The target was a DUF86 domain-containing protein from Methanoregulaceae.

Target sequence: MSEKRAYALFLYDMACAVDKILEYTKSLSRQNLLENELVKDAILRNIQVLGDAAKKVPPEFIASHQEIDWKGIAGLRDIITHQYFRVDWNILWTTIQEDLPPLSSTLHSLLERSLADDNGRSV

Starting nanobody sequence: EVQLVESGGGVVQPGGSLRLSCAASGFLSHLNVRYWYRQAAGIERELIASITPRGSTNYVDSVKGRFTISRDNSENTMYLQMNSLRAEDTGLYYCASALFEGVDPDDDEYSYWGQGTLVTVSS

Folding the sequences together gives this model.
Amino acid sequence: MSEKRAYALFLYDMACAVDKILEYTKSLSRQNLLENELVKDAILRNIQVLGDAAKKVPPEFIASHQEIDWKGIAGLRDIITHQYFRVDWNILWTTIQEDLPPLSSTLHSLLERSLADDNGRSV
Amino acid sequence: EVQLVESGGGVVQPGGSLRLSCAASGFLSHLNVRYWYRQAAGIERELIASITPRGSTNYVDSVKGRFTISRDNSENTMYLQMNSLRAEDTGLYYCASALFEGVDPDDDEYSYWGQGTLVTVSS
């Protein structure tokens, strides 16, 4: 695997983490989530995965792809780590419903462009 | 990223009242601690009030009892009710947000600032 494809692996990890959160909440109501400690823990773990993967993305890619709020993603991980027991799940529910779907769409678009570049160059 | 838009500034006589608004939008904007700062001519910008996502408030002594910060999470909007206004309250009022309570937004890489709204208290 070439070094210039390393960011695609981290983008893939980010997209997978976001998609898992969306999948775990897809069939839940807000009240069902509030009562489900297992799903809450799974969401928090995938937020950590998302933030950790984002921190590994090379700075030059970050600089050229500001359509992703890299600071916000790192901040979300820091909120979860610093304020774990004080997380307001009503507000986090709104964040999951409103902010994560556009992020997933952007990550998948970037991954599709990365794969197209690899195919065009490897032939 | 978070975008903040202030409104409600104007000219008012001493002893009067004004209500400032700060509408927030963007990635993770619901999770942020919100702040009001003010800046008088020739003086450094100063914190005057803060409110957490859960509604916990803090005030500096000079405005305590006269100003009330509040937030409407359903409208993603913060307010500052200013009563018993004095000439020294004249200045440019800024809305700010940050991820953590008690962190100076100027020192926080995840902070965002509005453009400010002017309050003039004059007879």
């Amino acid at each position: 695997m070439s070094e210039k494809r390393a960011y695609a692996l981290f983008l893939y990890d980010m997209a997978c983490a976001v998609d898992k959160i969306l999948e775990y909440t897809k069939s839940l109501s807000r009240q069902n989530l509030l009562e489900n400690e297992l799903v809450k823990d799974a969401i928090l773990r995938n937020i950590q995965v998302l933030g950790d993967a984002a921190k590994k993305v090379p700075p030059e890619f970050i600089a050229s792809h500001q359509e992703i709020d890299w600071k916000g993603i790192a901040g979300l991980r820091d909120i979860i780590t610093h304020q774990y027991f004080r997380v307001d799940w009503n507000i986090l529910w709104t964040t999951i419903q409103e902010d994560l779907p556009p992020l997933s769409s952007t990550l998948h678009s970037l991954l599709e462009r990365s794969l197209a570049d690899d195919n065009g160059r490897s032939v | 990223e978070v975008q903040l838009v202030e409104s409600g500034g104007g000219v008012v006589q001493p002893g009067g009242s004004l209500r400032l608004s700060c509408a927030a939008s963007g990635f993770l904007s619901h999770l942020n601690v919100r702040y009001w700062y003010r800046q008088a001519a020739g003086i450094e910008r100063e914190l005057i009030a803060s409110i957490t996502p859960r509604g916990s408030t803090n005030y500096v002594d000079s405005v305590k009892g006269r100003f009330t910060i509040s937030r409407d999470n359903s409208e993603n909007t913060m307010y500052l009710q200013m009563n018993s206004l004095r000439a020294e309250d004249t200045g440019l009022y800024y809305c700010a947000s940050a991820l953590f309570e008690g962190v100076d937004p100027d020192d926080d890489e995840y902070s965002y600032w509005g453009q400010g709204t002017l309050v003039t208290v004059s007879s």

Everything said here about structures and binding came from computed predictions, and none of it was measured.

The first mutant carried Y110H in the binder's CDR3 (residues are numbered sequentially along each chain). The starting design had no reliable placement on the target, so Tyr110 had no assignable contacts. The mutant was predicted to bind worse, and the starting design remained the parent sequence. The histidine version could not be placed either, which left the result unexplained.

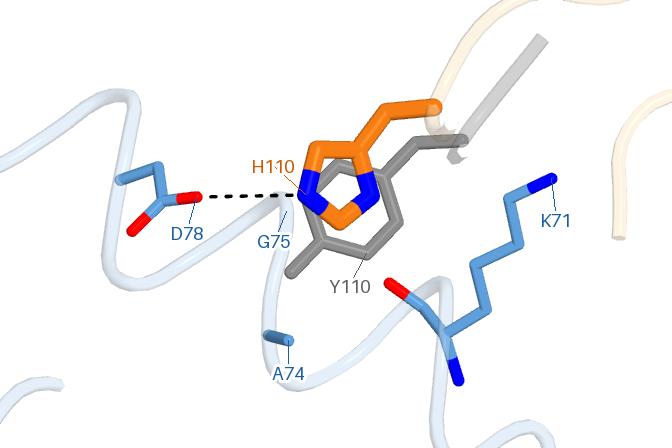
Y110H near target Lys71, Ala74, Gly75 and Asp78, with the old side chain in gray, the new one in orange and target residues in blue. In every panel, a dashed line is a polar contact in that particular model; the text counts only contacts that most of the models share.

L28Y in CDR1 and L99I in CDR3 together replaced two leucines whose partners were likewise unknown. Predicted binding was worse, and both mutations were dropped. No dependable pose emerged, and the effect of the larger aromatic ring could not be separated from that of the branched isoleucine.

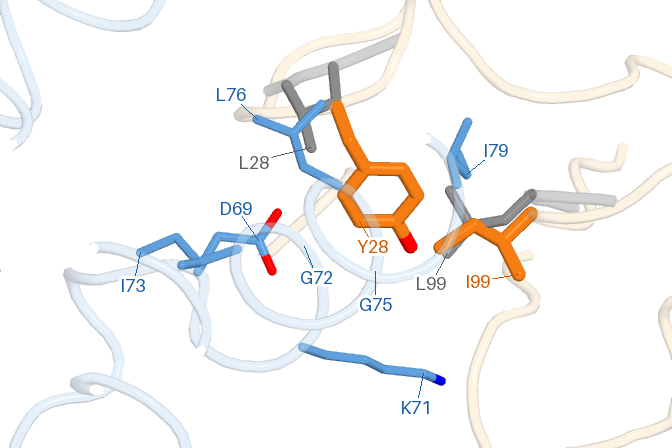
L28Y and L99I with target Asp69, Gly72, Gly75, Leu76 and Ile79.

L28K put a long, positively charged side chain in place of the binder's Leu28, still without defined contacts. This mutant was also predicted to bind worse than the parent sequence. Its position on the target remained uncertain, so no contact accounted for the loss.

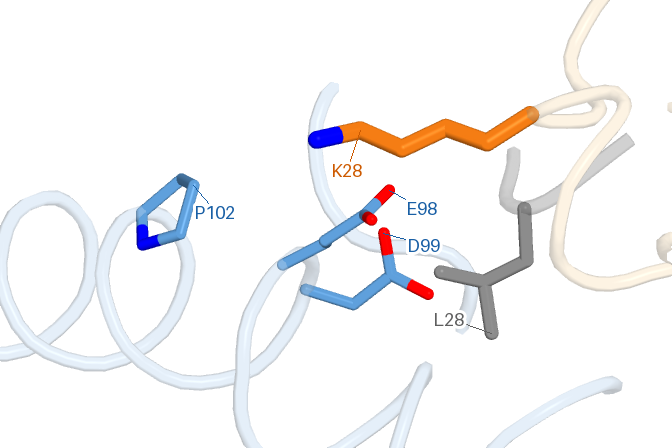
L28K near target Glu98, Asp99 and Pro102, with the old binder laid onto the mutant's pose.

E109I exchanged an acidic CDR3 residue, with no established partners, for a hydrophobic one. The mutant was predicted to bind better and became the parent sequence. The nanobody now took up a defined position against a largely helical patch of the target, although Ile109 itself only grazed target Lys71, Ala74, Gly75 and Asp78. The gain may therefore have come less from new packing than from removing a negative charge near Asp78.

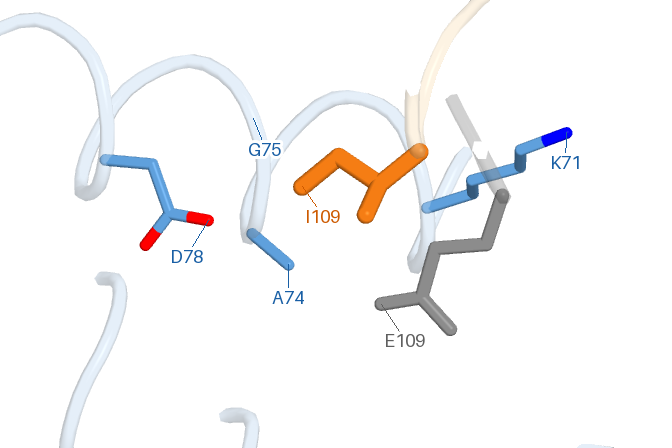
E109I beside target Lys71, Ala74, Gly75 and Asp78.

F27L altered a CDR1 phenylalanine that lay against target Asp69, Gly72, Ile73, Asp99 and Leu103. The prediction was for far worse binding, and the mutation was discarded. With leucine the complex had no reliable arrangement. A glycine in a helix leaves room for a flat ring to approach the backbone, and the smaller leucine probably could not cover the surface around Gly72 in the same way.

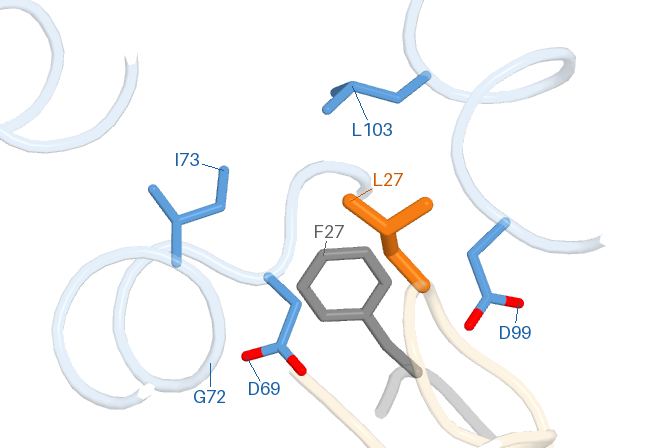
F27L among target Asp69, Gly72, Ile73, Asp99 and Leu103.

The next mutant combined R54S in CDR2 with S111Y in CDR3. The binder's Arg54 had rested against target Asp88 and formed a salt bridge with it, while Ser111 had no persistent target contact. The pair was predicted to bind far worse. No trustworthy pose remained, and the cause could have been the change beside Asp88, the added bulk in CDR3, or both.

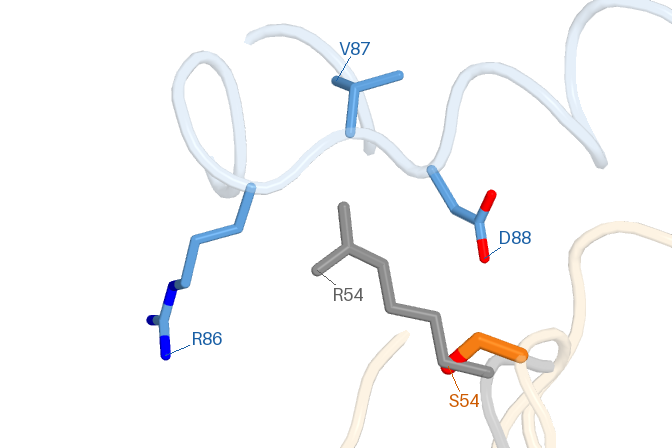
R54S near target Arg86, Val87 and Asp88.

L28H returned to the binder's Leu28, which in this parent sequence packed against target Gly72 and Leu76 and made a backbone hydrogen bond to Asp99. Binding was predicted to be far worse. The histidine mutant could not be placed with confidence, plausibly because a polar ring was a poor substitute for leucine against a nonpolar stretch of helix.

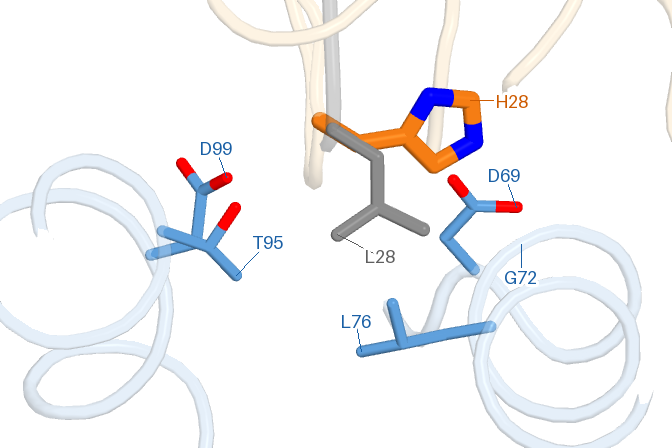
L28H with target Gly72, Leu76, Thr95 and Asp99.

I109R introduced a positive charge where the binder's Ile109 lightly touched target Lys71, Ala74, Gly75 and Asp78. This mutant was predicted to bind far worse, so isoleucine stayed. Arginine might in principle have paired with Asp78, but the defined pose was lost. Since glutamate had also fared worse than isoleucine, a site flanked by both Lys71 and Asp78 may have preferred a compact, uncharged residue.

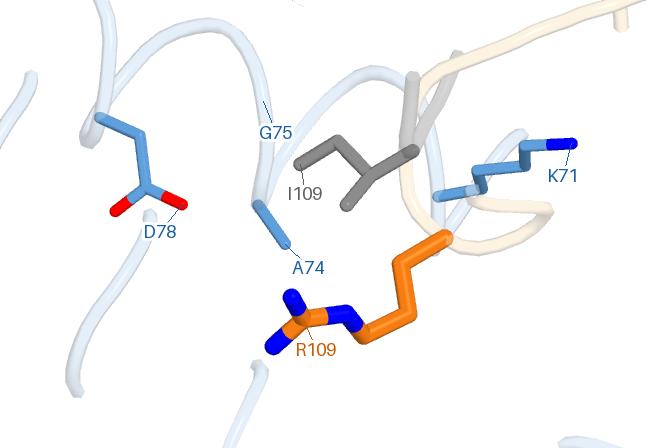
I109R beside target Lys71, Ala74, Gly75 and Asp78.

L31I and R54E were made together. In CDR1, Leu31 had packed against target Ile79 and Ile91, and in CDR2, Arg54 had its salt bridge to target Asp88. Worse binding was predicted, and neither mutation was kept. The mutant had no clear placement. Glutamate could have been repelled by Asp88, and isoleucine could have fitted the hydrophobic patch less well, but the two effects were not separated.

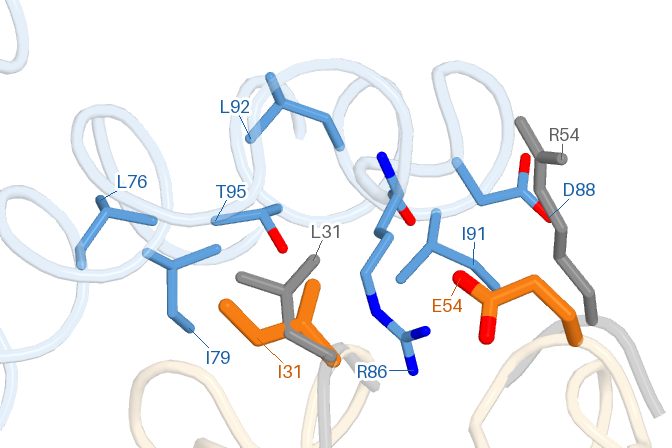
L31I and R54E with target Ile79, Arg86, Asp88, Ile91 and Thr95.

F100H changed a CDR3 phenylalanine that sat against target Asp78, Ile79 and His82. Predicted binding was better, and the mutation joined E109I in the parent sequence. His100 made only light contact with target Asp78, Ile79 and Gln83, and the binder's Leu31 lost its packing against Ile79. The thinner contacts did not explain the gain, although a smaller ring able to form hydrogen bonds may have suited this partly polar surface.

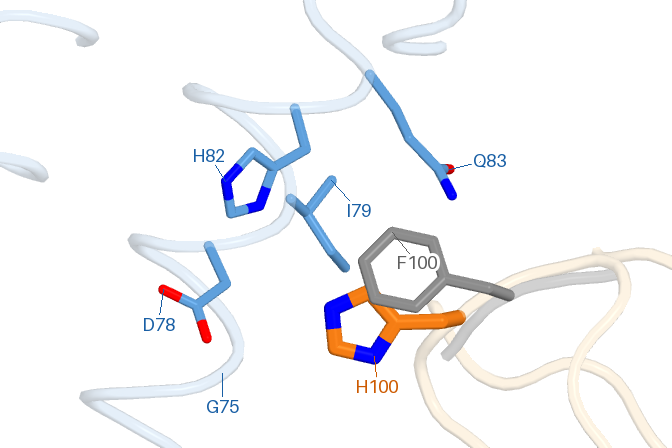
F100H near target Asp78, Ile79, His82 and Gln83.

P53W placed a large aromatic residue in CDR2, where Pro53 just reached target Ile91. The mutant was predicted to bind worse, and proline was retained. Trp53 did pack against Ile91, but the binder's neighboring Arg54 lost its packing against target Asp88, and the binder's Glu1 came close to the like-charged target Asp69. The extra bulk seemed to have gained a local contact at the cost of the fit elsewhere.

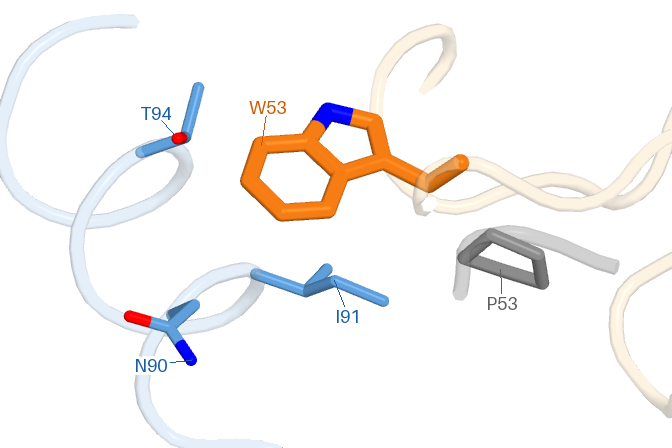
P53W with target Asn90, Ile91 and Thr94.

Another mutant paired L31I with H100N. The binder's Leu31 now lay against target Ile91 and Thr95, while His100 brushed target Asp78, Ile79 and Gln83. The combination was predicted to bind far worse than the parent sequence. It gave no reliable complex. Isoleucine branches closer to the backbone than leucine, and asparagine has less reach than histidine, so either could have disturbed the fit.

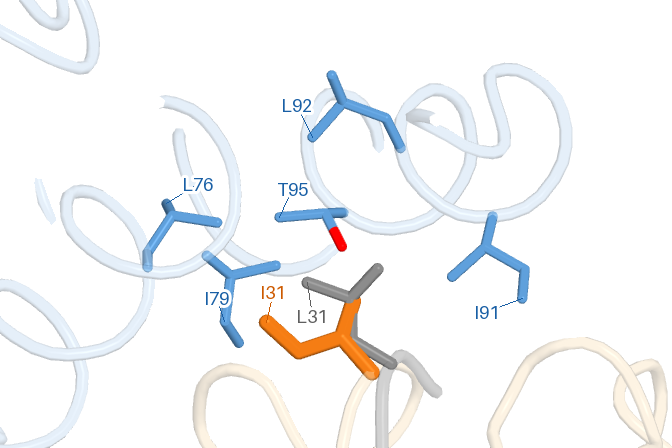
L31I among target Leu76, Ile79, Ile91, Leu92 and Thr95.

R54I, made alone, replaced the arginine that paired with target Asp88. Far worse binding was predicted, and the parent sequence was unchanged. The mutant had no settled position on the target. A branched hydrophobic side chain may have been unwelcome beside the carboxylate, or may have strained the CDR2 turn.

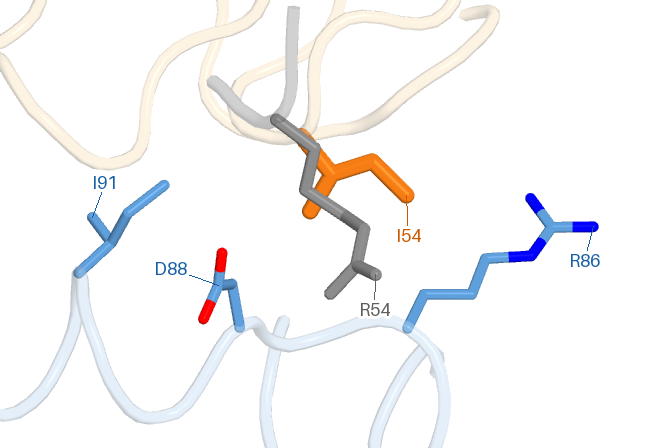
R54I near target Arg86, Asp88 and Ile91.

L99Y and Y110R changed two CDR3 residues at once. The binder's Leu99 had rested on target Gly75 and Ile79, and its Tyr110 had lain against target Asp69, Lys71 and Gly72, with a hydrogen bond to Asp69. The mutant was predicted to bind far worse and was set aside. Its placement on the target was uncertain. Tyrosine may have been too large for the space over Gly75, and arginine may have lost the ring's packing while bringing a like charge near Lys71, but the loss could not be assigned to either.

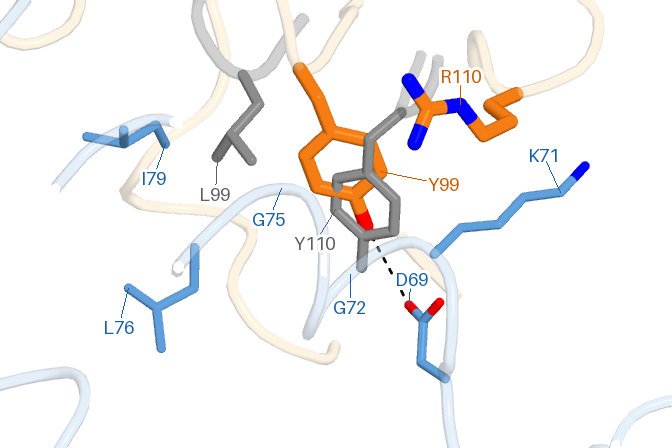
L99Y and Y110R with target Asp69, Lys71, Gly72, Gly75 and Ile79.

N32S in CDR1 was combined with R54G in CDR2. The binder's Asn32 had no lasting contact with the target, whereas Arg54 still formed the salt bridge to target Asp88. This mutant was predicted to bind better, and both mutations entered the parent sequence. Ser32 had no steady partner either, and Gly54 only skimmed Asp88, so the salt bridge was dispensable in this combination. The contacts offered no reason for the gain. Glycine may have eased the turn after Pro53, or serine may have helped shape CDR1, but neither mutation was tested alone.

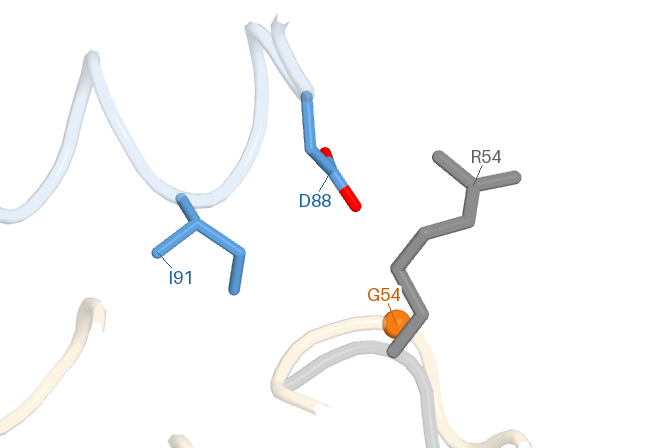
R54G beside target Asp88 and Ile91.

L28K and H100N were then introduced together. The binder's Leu28 had kept its packing against target Gly72 and Leu76 and its backbone hydrogen bond to Asp99, and His100 by now formed a hydrogen bond to target Asp78. Predicted binding became far worse, and both mutations were dropped. No credible pose was found. Lysine would have brought a charge to a nonpolar contact and asparagine might have fallen short of Asp78, though their shares in the loss were unknown.

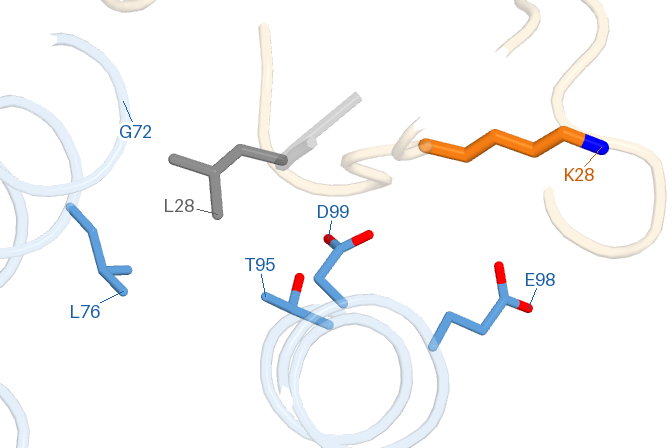
L28K near target Gly72, Leu76, Glu98 and Asp99, with the mutant laid onto the earlier design's pose.

L28G removed the side chain with which the binder's Leu28 touched target Gly72 and Leu76. This mutant was predicted to bind far worse, and leucine stayed. The complex no longer had a defined arrangement. Glycine could in principle still have made the backbone hydrogen bond to target Asp99, so lost packing or a more flexible CDR1 was the likelier cause.

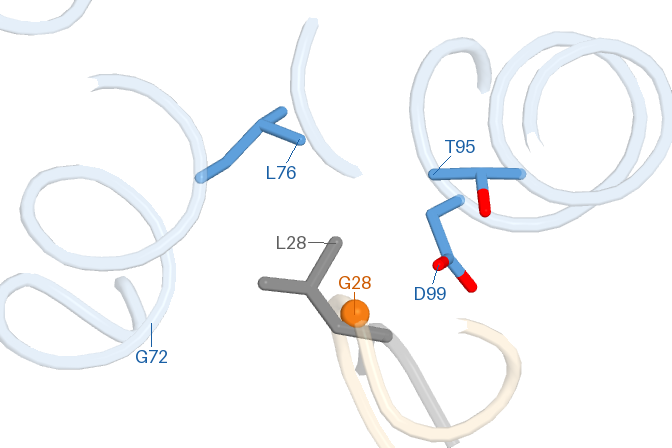
L28G with target Gly72, Leu76, Thr95 and Asp99.

The best design overall carried N32S, R54G, F100H and E109I. It was predicted to bind far better than the starting nanobody, with moderate confidence in the modelled interface.

Final nanobody sequence: EVQLVESGGGVVQPGGSLRLSCAASGFLSHLSVRYWYRQAAGIERELIASITPGGSTNYVDSVKGRFTISRDNSENTMYLQMNSLRAEDTGLYYCASALHEGVDPDDDIYSYWGQGTLVTVSS

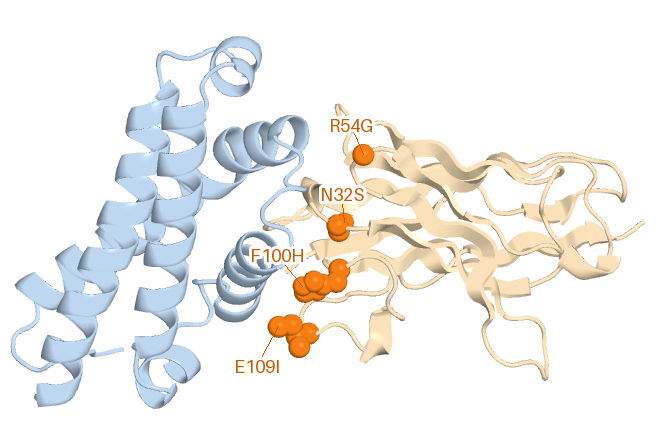
The whole final complex, with the target in pale blue, the binder in pale orange and the side chains that differ from the start as orange spheres.

The predictions favored a binder that covered the target's helices with nonpolar side chains from CDR1 and CDR3. In CDR1 these were an aromatic ring at position 27 over target Gly72, Ile73 and Leu103, a leucine at 28 against target Gly72 and Leu76, and a leucine at 31 against target Ile91 and Thr95. In CDR3, Leu99 covered target Gly75 and Ile79, and Tyr110 lay along target Lys71 and Gly72. Hydrogen bonds to acidic target residues accompanied this packing: Tyr110 to Asp69, His100 to Asp78 and His30 to Glu98, with backbone bonds from Glu1 to Asp69 and from Leu28 to Asp99. At the edges, the predictions preferred an uncharged isoleucine at 109, proline over tryptophan at 53 beside target Ile91, and glycine at 54 when paired with serine at 32.

They disfavored shrinking Phe27 to leucine, making position 28 polar, charged or bare, putting either charge at 109, and placing isoleucine at 54. Replacing Tyr110 never helped. Substitutions for Leu31, Leu99 and His100 were also associated with worse predicted binding, although these were seen only in double mutants.